User: What are we starting from?

Expert: An 86-residue minibinder directed at heat shock protein HslJ from Flavobacterium croceum, possibly just one domain of it. Every structure and binding effect discussed here is computed, not measured.

User: Here is the target sequence: MKYSVILTIAIVQITLLSCTKKITENNNTKNSTLTEMPKTIEDVSLLNGRKFMIVEINDTPISFDSENKKDKYIVHFYEKGRFSAMAGCNTLGGSYEQGEGNTISFSKILSTMMVCEDMKAERSFSTALAKVDNFTINNNVLVLRATTKILVKLQEIK

And the starting binder: MLEEQLKDYKLIYEKDLGDYLVEELIDILVIIGGVDREFAEEFVNPLKASILYRDPKEGIALVIKVYEDENGKEKATLQIYKKKEQ

Predicted starting complex, target first:
């Protein structure tokens, strides 16, 4: 009985999504594809293993004080395109995908839903992540952008 | 709160999971959310607070809401949302 709940949910999910013209993910059939895949995709992450402190969101610096401490403003990038973050209160985590030309996108984001005194930075950060499409990194400064607009500035930490 | 984060979404499915198993929550996140299984496990094992999942590209959100019954036993409810079109 309990397992049928999961099956039912999966069926509903498939019905909603599979009818969305997913196109014919083209290619294949001609698998002259070799067994050997280029491993540049997973091995060329500029962010993997690095931690950053959020210092600015939407051109507004984070004001740190006794109630708004730096250790609550951390982004950590992991292998296999995963990240975790905190921007004041709740823990966030999800996937990031880095492509050519320093393109990047964030998706499949999980977060806890605690209610805290000041949720402004966290809300702004979450909104910004959904819009990010590229980054620059210079020395220890990471800048997340939407086209040419700077959305988040971060400083690397150890 | 939740209302602000889901204001552009419409509830399309809700189920009381009752005495859930952590494995059921993981399967929901993996099968419906497309979340990596190891990552889902780290997030819900143990489940410390209610969870919000959003994928803006697919226009889907999930809420796993934790609550306690009258005996203090932890239970969960699943909600699935779809982004409004118009």
């Amino acid at each position: 009985m309990k397992y049928s709940v999961i099956l039912t949910i999966a069926i509903v999910q498939i019905t909603l999504l599979s009818c969305t013209k997913k196109i014919t993910e083209n290619n294949n059939t001609k698998n002259s594809t070799l067994t050997e895949m280029p491993k540049t995709i997973e091995d060329v992450s500029l962010l993997n293993g690095r931690k950053f402190m959020i210092v600015e969101i939407n051109d507004t610096p984070i004001s740190f004080d006794s109630e708004n401490k730096k250790d609550k403003y951390i982004v950590h990038f992991y292998e296999k395109g995963r990240f975790s973050a905190m921007a004041g209160c709740n823990t966030l985590g999800g996937s990031y995908e880095q492509g050519e030309g320093n393109t990047i996108s964030f998706s499949k984001i999980l977060s806890t839903m605690m209610v805290c005194e000041d949720m402004k930075a966290e809300r702004s950060f979450s909104t910004a992540l959904a819009k990010v499409d590229n980054f620059t990194i210079n020395n220890n400064v990471l800048v997340l952008r939407a086209t040419t607009k700077i959305l988040v500035k971060l400083q690397e930490i150890k | 709160m939740l209302e602000e984060q889901l204001k552009d979404y419409k509830l399309i499915y809700e189920k009381d999971l009752g005495d859930y198993l952590v494995e059921e929550l993981i399967d929901i996140l993996v099968i419906i959310g497309g979340v990596d299984r190891e990552f889902a496990e780290e997030f819900v094992n143990p489940l410390k607070a209610s969870i919000l999942y959003r994928d803006p590209k697919e226009g889907i959100a999930l809420v796993i809401k934790v609550y306690e019954d009258e005996n203090g036993k932890e239970k969960a409810t699943l909600q699935i949302y779809k982004k409004k079109e118009q």

How do they sit together?

Expert: The binder's second strand pairs with the target's I109 to M113 stretch through backbone hydrogen bonds from S50, L52 and R54. Binder L29, V35, F39 and F43 gather around target L110, while binder E24 and I32 meet the target's N-terminal helix. Binder E4 forms a salt bridge with target R123. This design is the current lead to begin with.

User: The first design combines F43M, V63L and K82I. F43 rests on target T91, L92, L110 and S111, V63 grazes target M113, and K82 has no stable contact. What happens?

Expert: Predicted binding is essentially unchanged, so the edits are not kept. Binder M43 retains the phenylalanine's partners except target L92, and the other new residues make no lasting contact. A flexible hydrophobic side chain seems an adequate substitute for the ring.

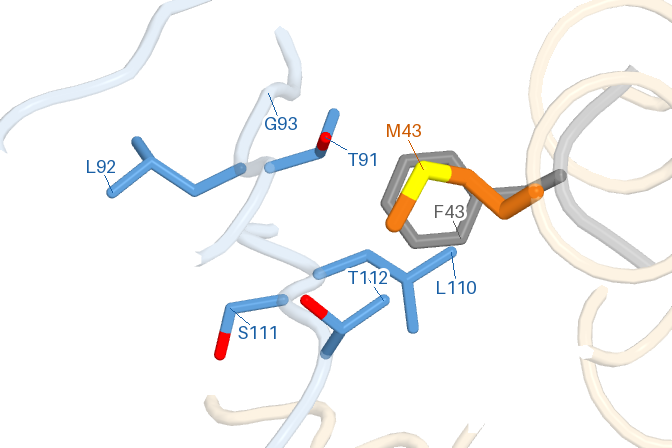
F43M beside target T91, L92, G93 and L110 to T112, with the old side chain gray, the new one orange and target residues blue. Here and below, any dashes link polar atoms that lie close in one sampled model; the discussion ignores those that don't recur across predictions.

User: What about I32A? That isoleucine, in the binder's second helix, lies against target I9.

Expert: The edit is expected to hurt and is dropped. The binder no longer settles into a reliable pose. Alanine is probably too short to preserve the hydrophobic contact between the helices.

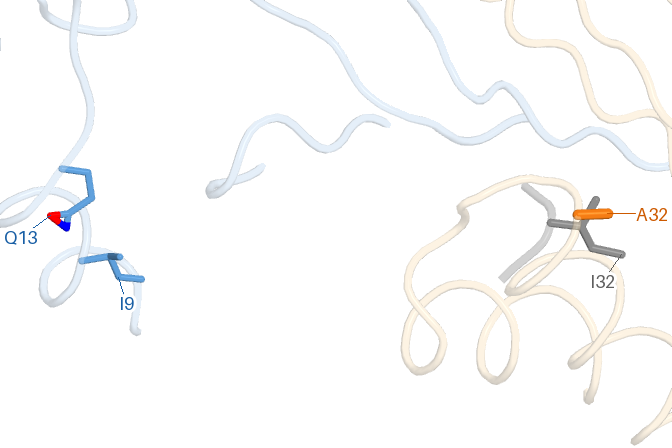
I32A with target I9 and Q13.

User: And Q5Y, in the first helix, where the glutamine makes no lasting contact with the target?

Expert: Predicted binding is improved, and this becomes the current lead. The tyrosine reaches target M113 and R123, although binder S50 no longer nestles against that methionine. A broad ring suits both a methionine and the long side chain of an arginine, which likely explains the gain.

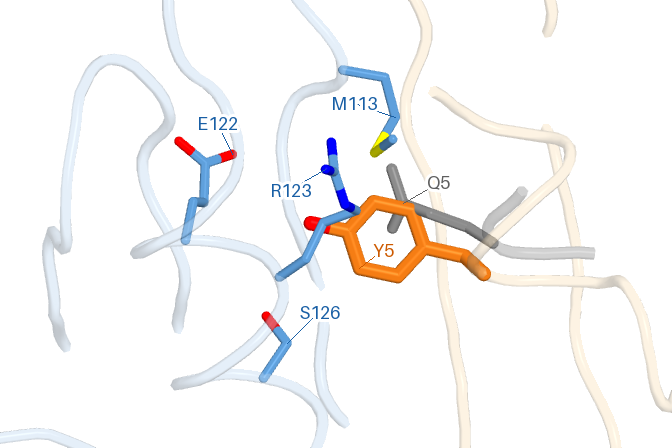
Q5Y with target M113, E122, R123 and S126.

User: How does S50A fare? This loop serine shares a backbone hydrogen bond with target M113.

Expert: The predicted effect is negative, so serine stays. Alanine touches target M113, but the hydrogen bond disappears, as does the contact between binder I51 and target T112. Since alanine has the same backbone groups, the cause is probably indirect: serine may shape the loop for strand pairing.

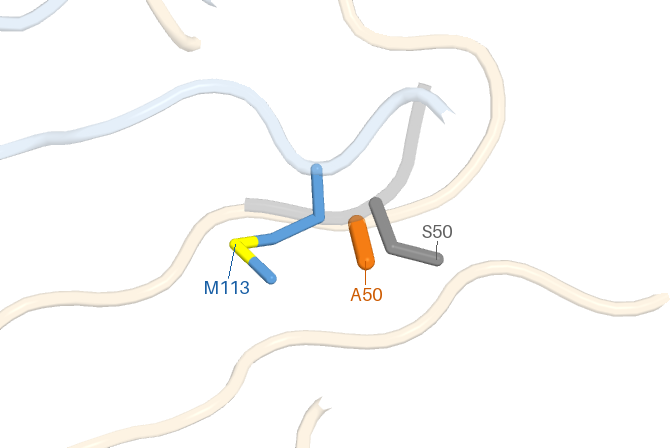
S50A next to target M113.

User: I60F changes a third-strand residue that touches target L16. What does it do?

Expert: It is expected to help and joins the current lead. The phenylalanine still meets target L16, perhaps covering it more fully. Elsewhere, binder I31 gains target M1, binder D55 gains target S107, and binder F39 moves from target G93 and G94 toward R82, so the benefit may not be purely local.

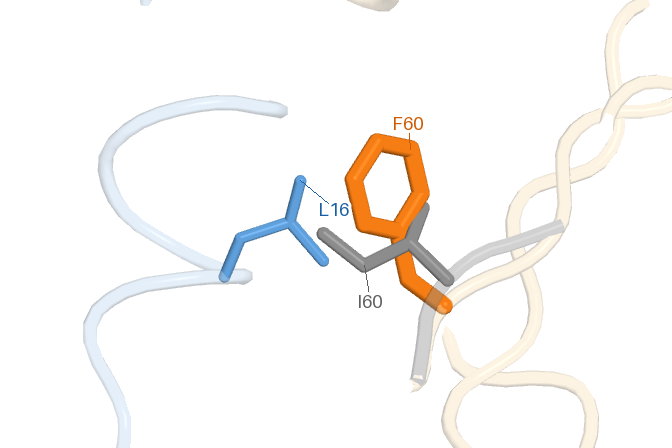
I60F next to target L16.

User: Now I12Q, E24Y and F43W together. I12 touches target T15, E24 touches target V5, and F43 spans target T91, L92 and L110 to T112.

Expert: Predicted binding is sharply reduced, and the design is discarded. The binder sits differently, with its Q12 and Y24 disengaged and its L2 and Y5 off target M113. The tryptophan keeps most of the old partners but loses target L92. Its bulk or the weakened hold on the target's helix could be responsible; the edits cannot be separated.

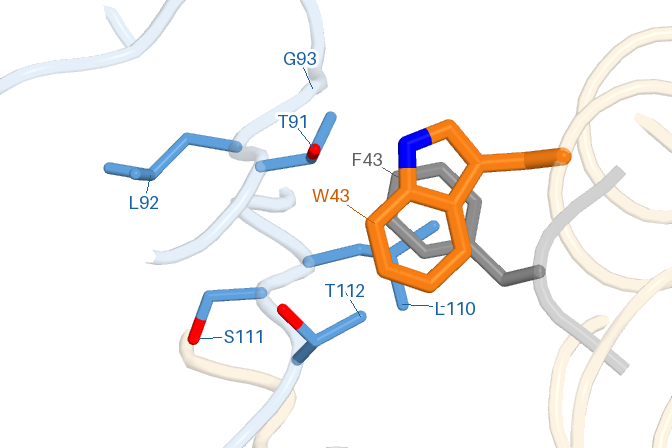
F43W with target T91, L92, G93 and L110 to T112, the old binder overlaid on the new pose.

User: What of I51A? This second-strand isoleucine lies against target L110 and T112.

Expert: The predicted effect is strongly negative, so isoleucine stays. No dependable pose emerges. Isoleucine favors strand geometry and buries hydrophobic surface beside the backbone pairing, and alanine probably gives up both advantages.

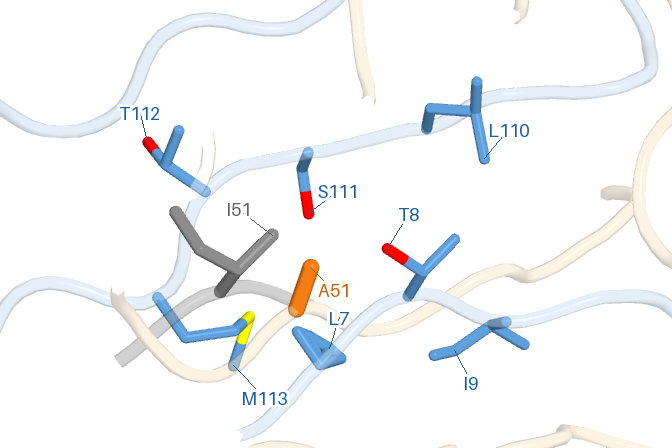
I51A among target L7 to I9 and L110 to M113.

User: Take Y13R, E24R and I28Q. Y13 contacts target I11 and V12, E24 contacts target V5, and I28 brushes target V5 and I9.

Expert: These are expected to hurt badly, and none is kept. The binder repositions, none of the new side chains holds the target, and binder I12 and K15 lose target T15 and T8. Charged and polar groups likely suit this hydrophobic helix poorly, though no single edit can be blamed.

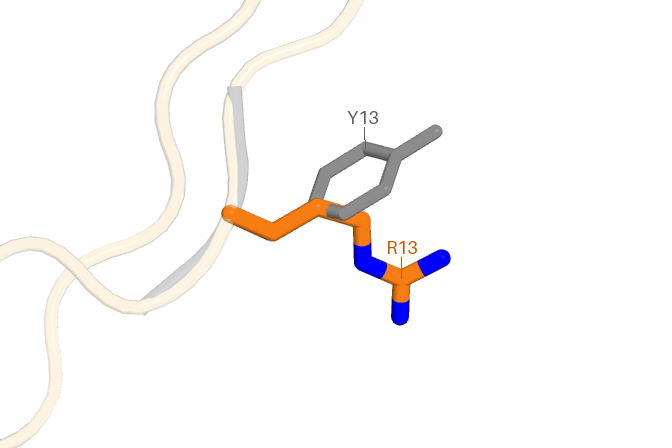
Y13R, with the old binder overlaid on the new pose and no target residue near enough to draw.

User: What about Y13F, E24V and P56L? The first two positions face the same helix as before, and P56, in a loop, touches target A130.

Expert: Predicted binding holds level, and the current lead stands. Binder V24 keeps target V5, and binder L56 adds target S107 and I109, but binder F13 only skims target V12 and binder Y5 loses target M113. Gains and losses may cancel. Position 24 apparently does not need its negative charge.

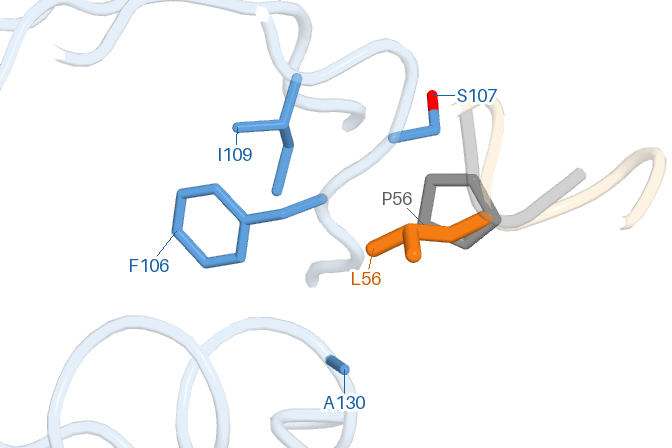
P56L with target F106, S107, I109 and A130.

User: Next come I12T, F39Y and I51L. I12 meets target T15, F39 meets target Y78, R82 and F83, and I51 meets target L110 and T112.

Expert: Predicted binding is reduced, and the design is set aside. The tyrosine hydrogen-bonds to the backbone of target G93 and G94, and the leucine keeps the isoleucine's partners. However, binder T12 is disengaged, and binder Y13, K15 and E24 lose target I11, T8 and V5. A looser grip on the helix may outweigh the new bonds, but which edit causes it is unclear.

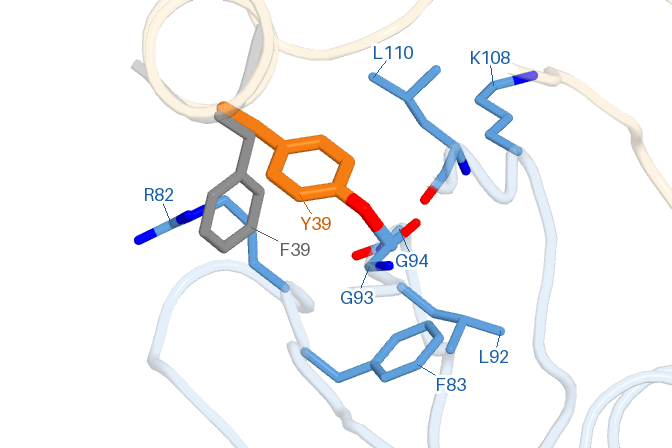
F39Y with target R82, F83, L92 to G94, K108 and L110.

User: How about K15R? The lysine, on the binder's first strand, touches target T8.

Expert: There is no clear change in predicted binding, so lysine remains. Arginine hydrogen-bonds to target T8 and reaches target S4, while other contacts fade, including binder I80 with target L16. An exposed hydrogen bond may add little because water is an equally good partner.

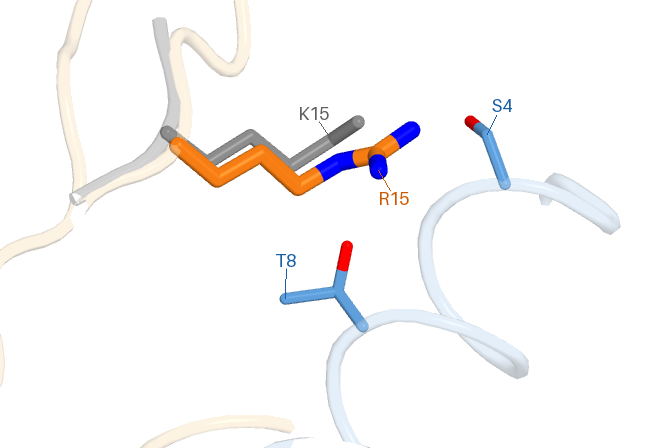
K15R with target S4 and T8.

User: And I32L, F39L and Y53L? I32 contacts target I9 and V12, F39 contacts target Y78, R82 and F83, and Y53 contacts target K108.

Expert: The predicted effect is positive, and all three enter the current lead. Binder L32 keeps the same partners, L39 settles against target G93, and L53 touches target L110 as well as K108. Target K108 also gains a backbone hydrogen bond with binder R54 and a salt bridge with binder D55. Smaller side chains may let the strands pair more closely, though the credit belongs to the set.

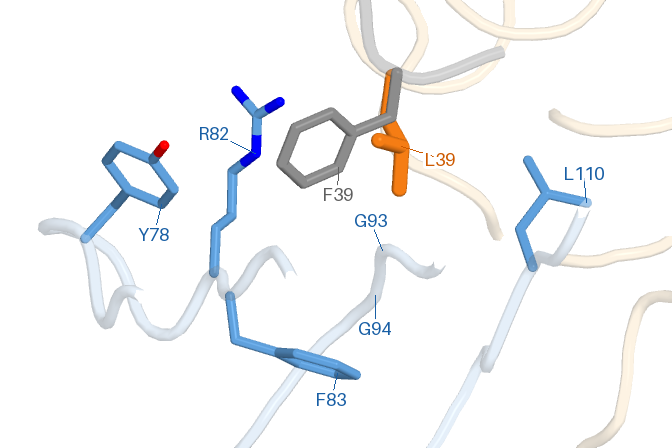
F39L with target Y78, R82, F83, G93, G94 and L110.

User: Consider L21S, R54I and V66K. L21 and V66 have no stable target contact. R54 pairs with the backbone of target K108 and I109 and hydrogen-bonds to target S126.

Expert: Predicted binding is about the same, and the edits are left behind. Isoleucine keeps only the backbone bond to target I109, and the other new residues stay clear of the target. The arginine's side-chain bonds therefore look dispensable while some pairing persists.

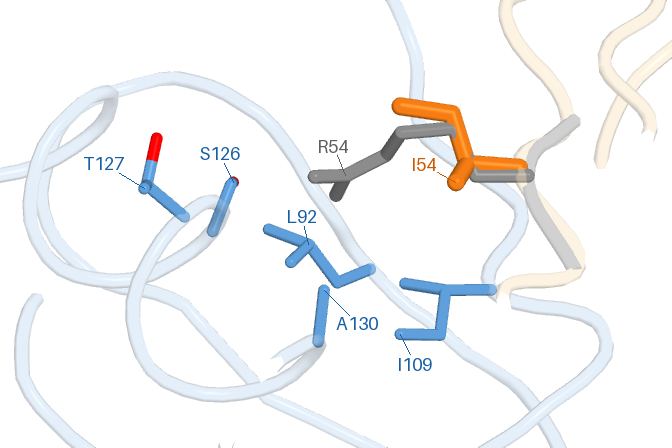
R54I with target L92, I109, S126, T127 and A130.

User: What does E38D do? This third-helix glutamate has no persistent partner on the target.

Expert: The predicted effect is neutral, so glutamate stays. Aspartate finds no partner either, and shortening an unengaged side chain with the same charge probably alters little.

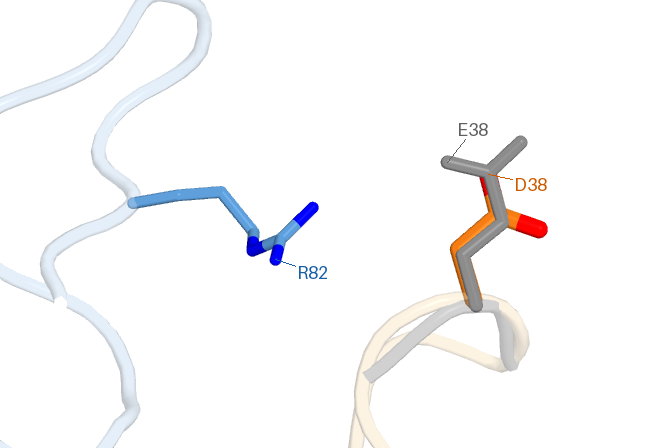
E38D near target R82.

User: And L2I, where the leucine rests against target M113?

Expert: It is expected neither to help nor to hurt, and is not adopted. Isoleucine makes the same contact, suggesting that the branching pattern matters little here.

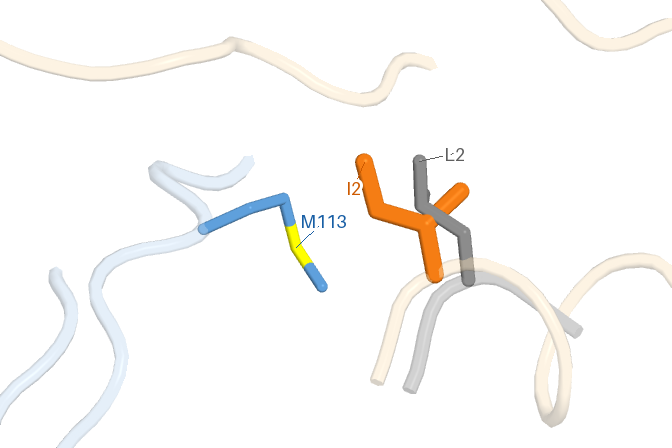
L2I next to target M113.

User: How do E4D, I12V and L39Q fare? E4 forms the salt bridge with target R123, I12 grazes target T15 and L16, and L39 touches target G93.

Expert: Predicted binding is effectively unchanged, as is the current lead. Aspartate preserves the salt bridge, valine meets target T15, and glutamine hydrogen-bonds to the backbone of target F83 while touching target G94. Position 39 seems able to trade hydrophobic contact for a polar one.

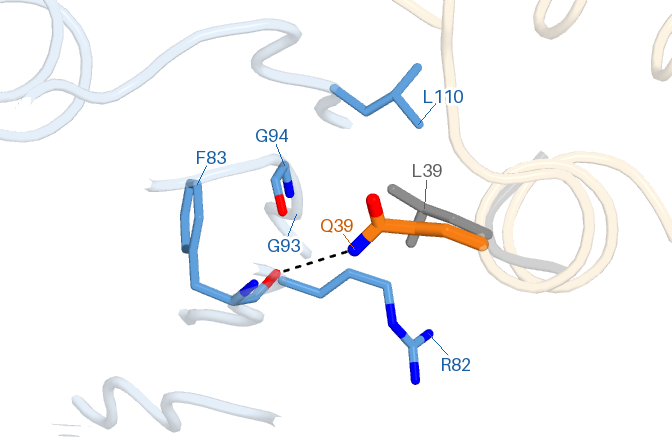
L39Q with target R82, F83, G93, G94 and L110.

User: What about L2I and I12V with Y81W? L2 touches target M113, I12 skims target T15 and L16, and Y81 has no lasting contact.

Expert: The predicted effect is negligible, and nothing is carried forward. Binder I2 keeps target M113, the valine brushes target T15, and the tryptophan stays off the interface. The contact surface is likely much as it was.

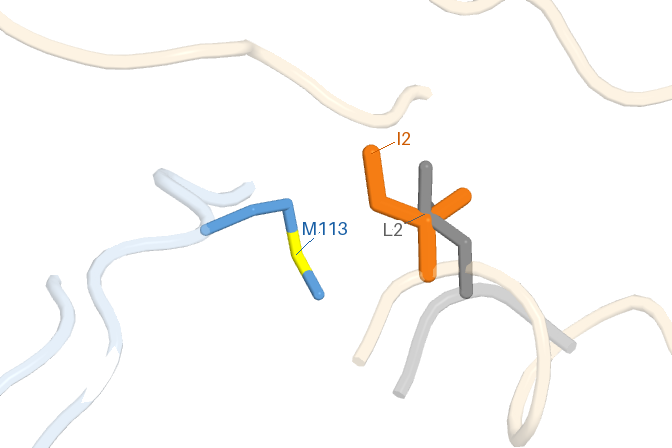
L2I beside target M113.

User: And I12V alone, replacing that light contact with target T15 and L16?

Expert: Predicted binding stays level, so isoleucine remains. Valine sits against target T15, and the missing methyl group seems unimportant at this edge of the interface.

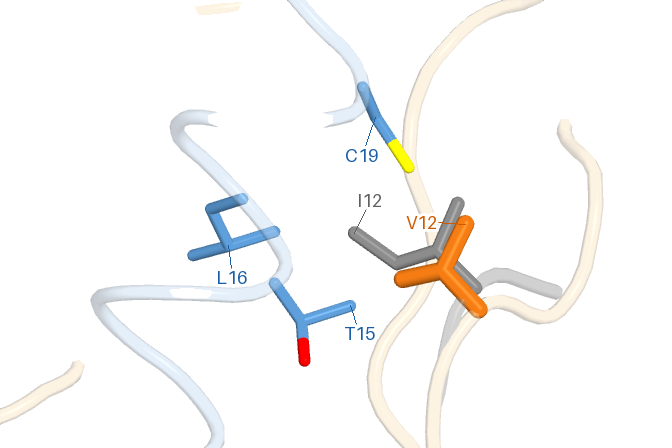
I12V with target T15, L16 and C19.

User: Which design is best overall?

Expert: The one carrying Q5Y, I32L, F39L, Y53L and I60F. Its predicted binding is greatly improved over the start, and its interface is modelled with confidence.

Its sequence is: MLEEYLKDYKLIYEKDLGDYLVEELIDILVILGGVDRELAEEFVNPLKASILLRDPKEGFALVIKVYEDENGKEKATLQIYKKKEQ

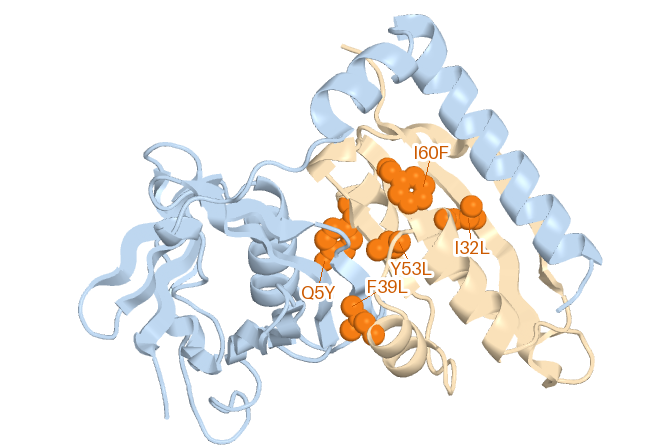
The final complex, with the target pale blue, the binder pale orange and side chains that differ from the start as orange spheres.

User: So what does this target want from a binder?

Expert: The predictions favor a strand paired with target K108 to M113, with serine at binder position 50 and a substantial hydrophobic side chain, best supported as isoleucine, at 51. Around it, they favor tyrosine at binder 5 against target M113 and R123, phenylalanine or methionine at 43 over target L110, and leucines at 32, 39 and 53 as a set. Acidic residues at binder 4 and 55 complement target R123 and K108, though their necessity is untested.

The target's N-terminal helix appears to want hydrophobic cover: leucine or isoleucine at binder 32, phenylalanine at 60 and probably an aromatic ring at 13. Binder positions 2, 12, 15 and 38 accept conservative edits.

The predictions argue against alanine at binder 32, 50 or 51. Less certainly, because those edits come in groups, they disfavor tryptophan at 43 and added polarity at 12, 13 or 28. Extra hydrogen bonds alone are no guarantee of better predicted binding, especially when hydrophobic contact with the helix is lost.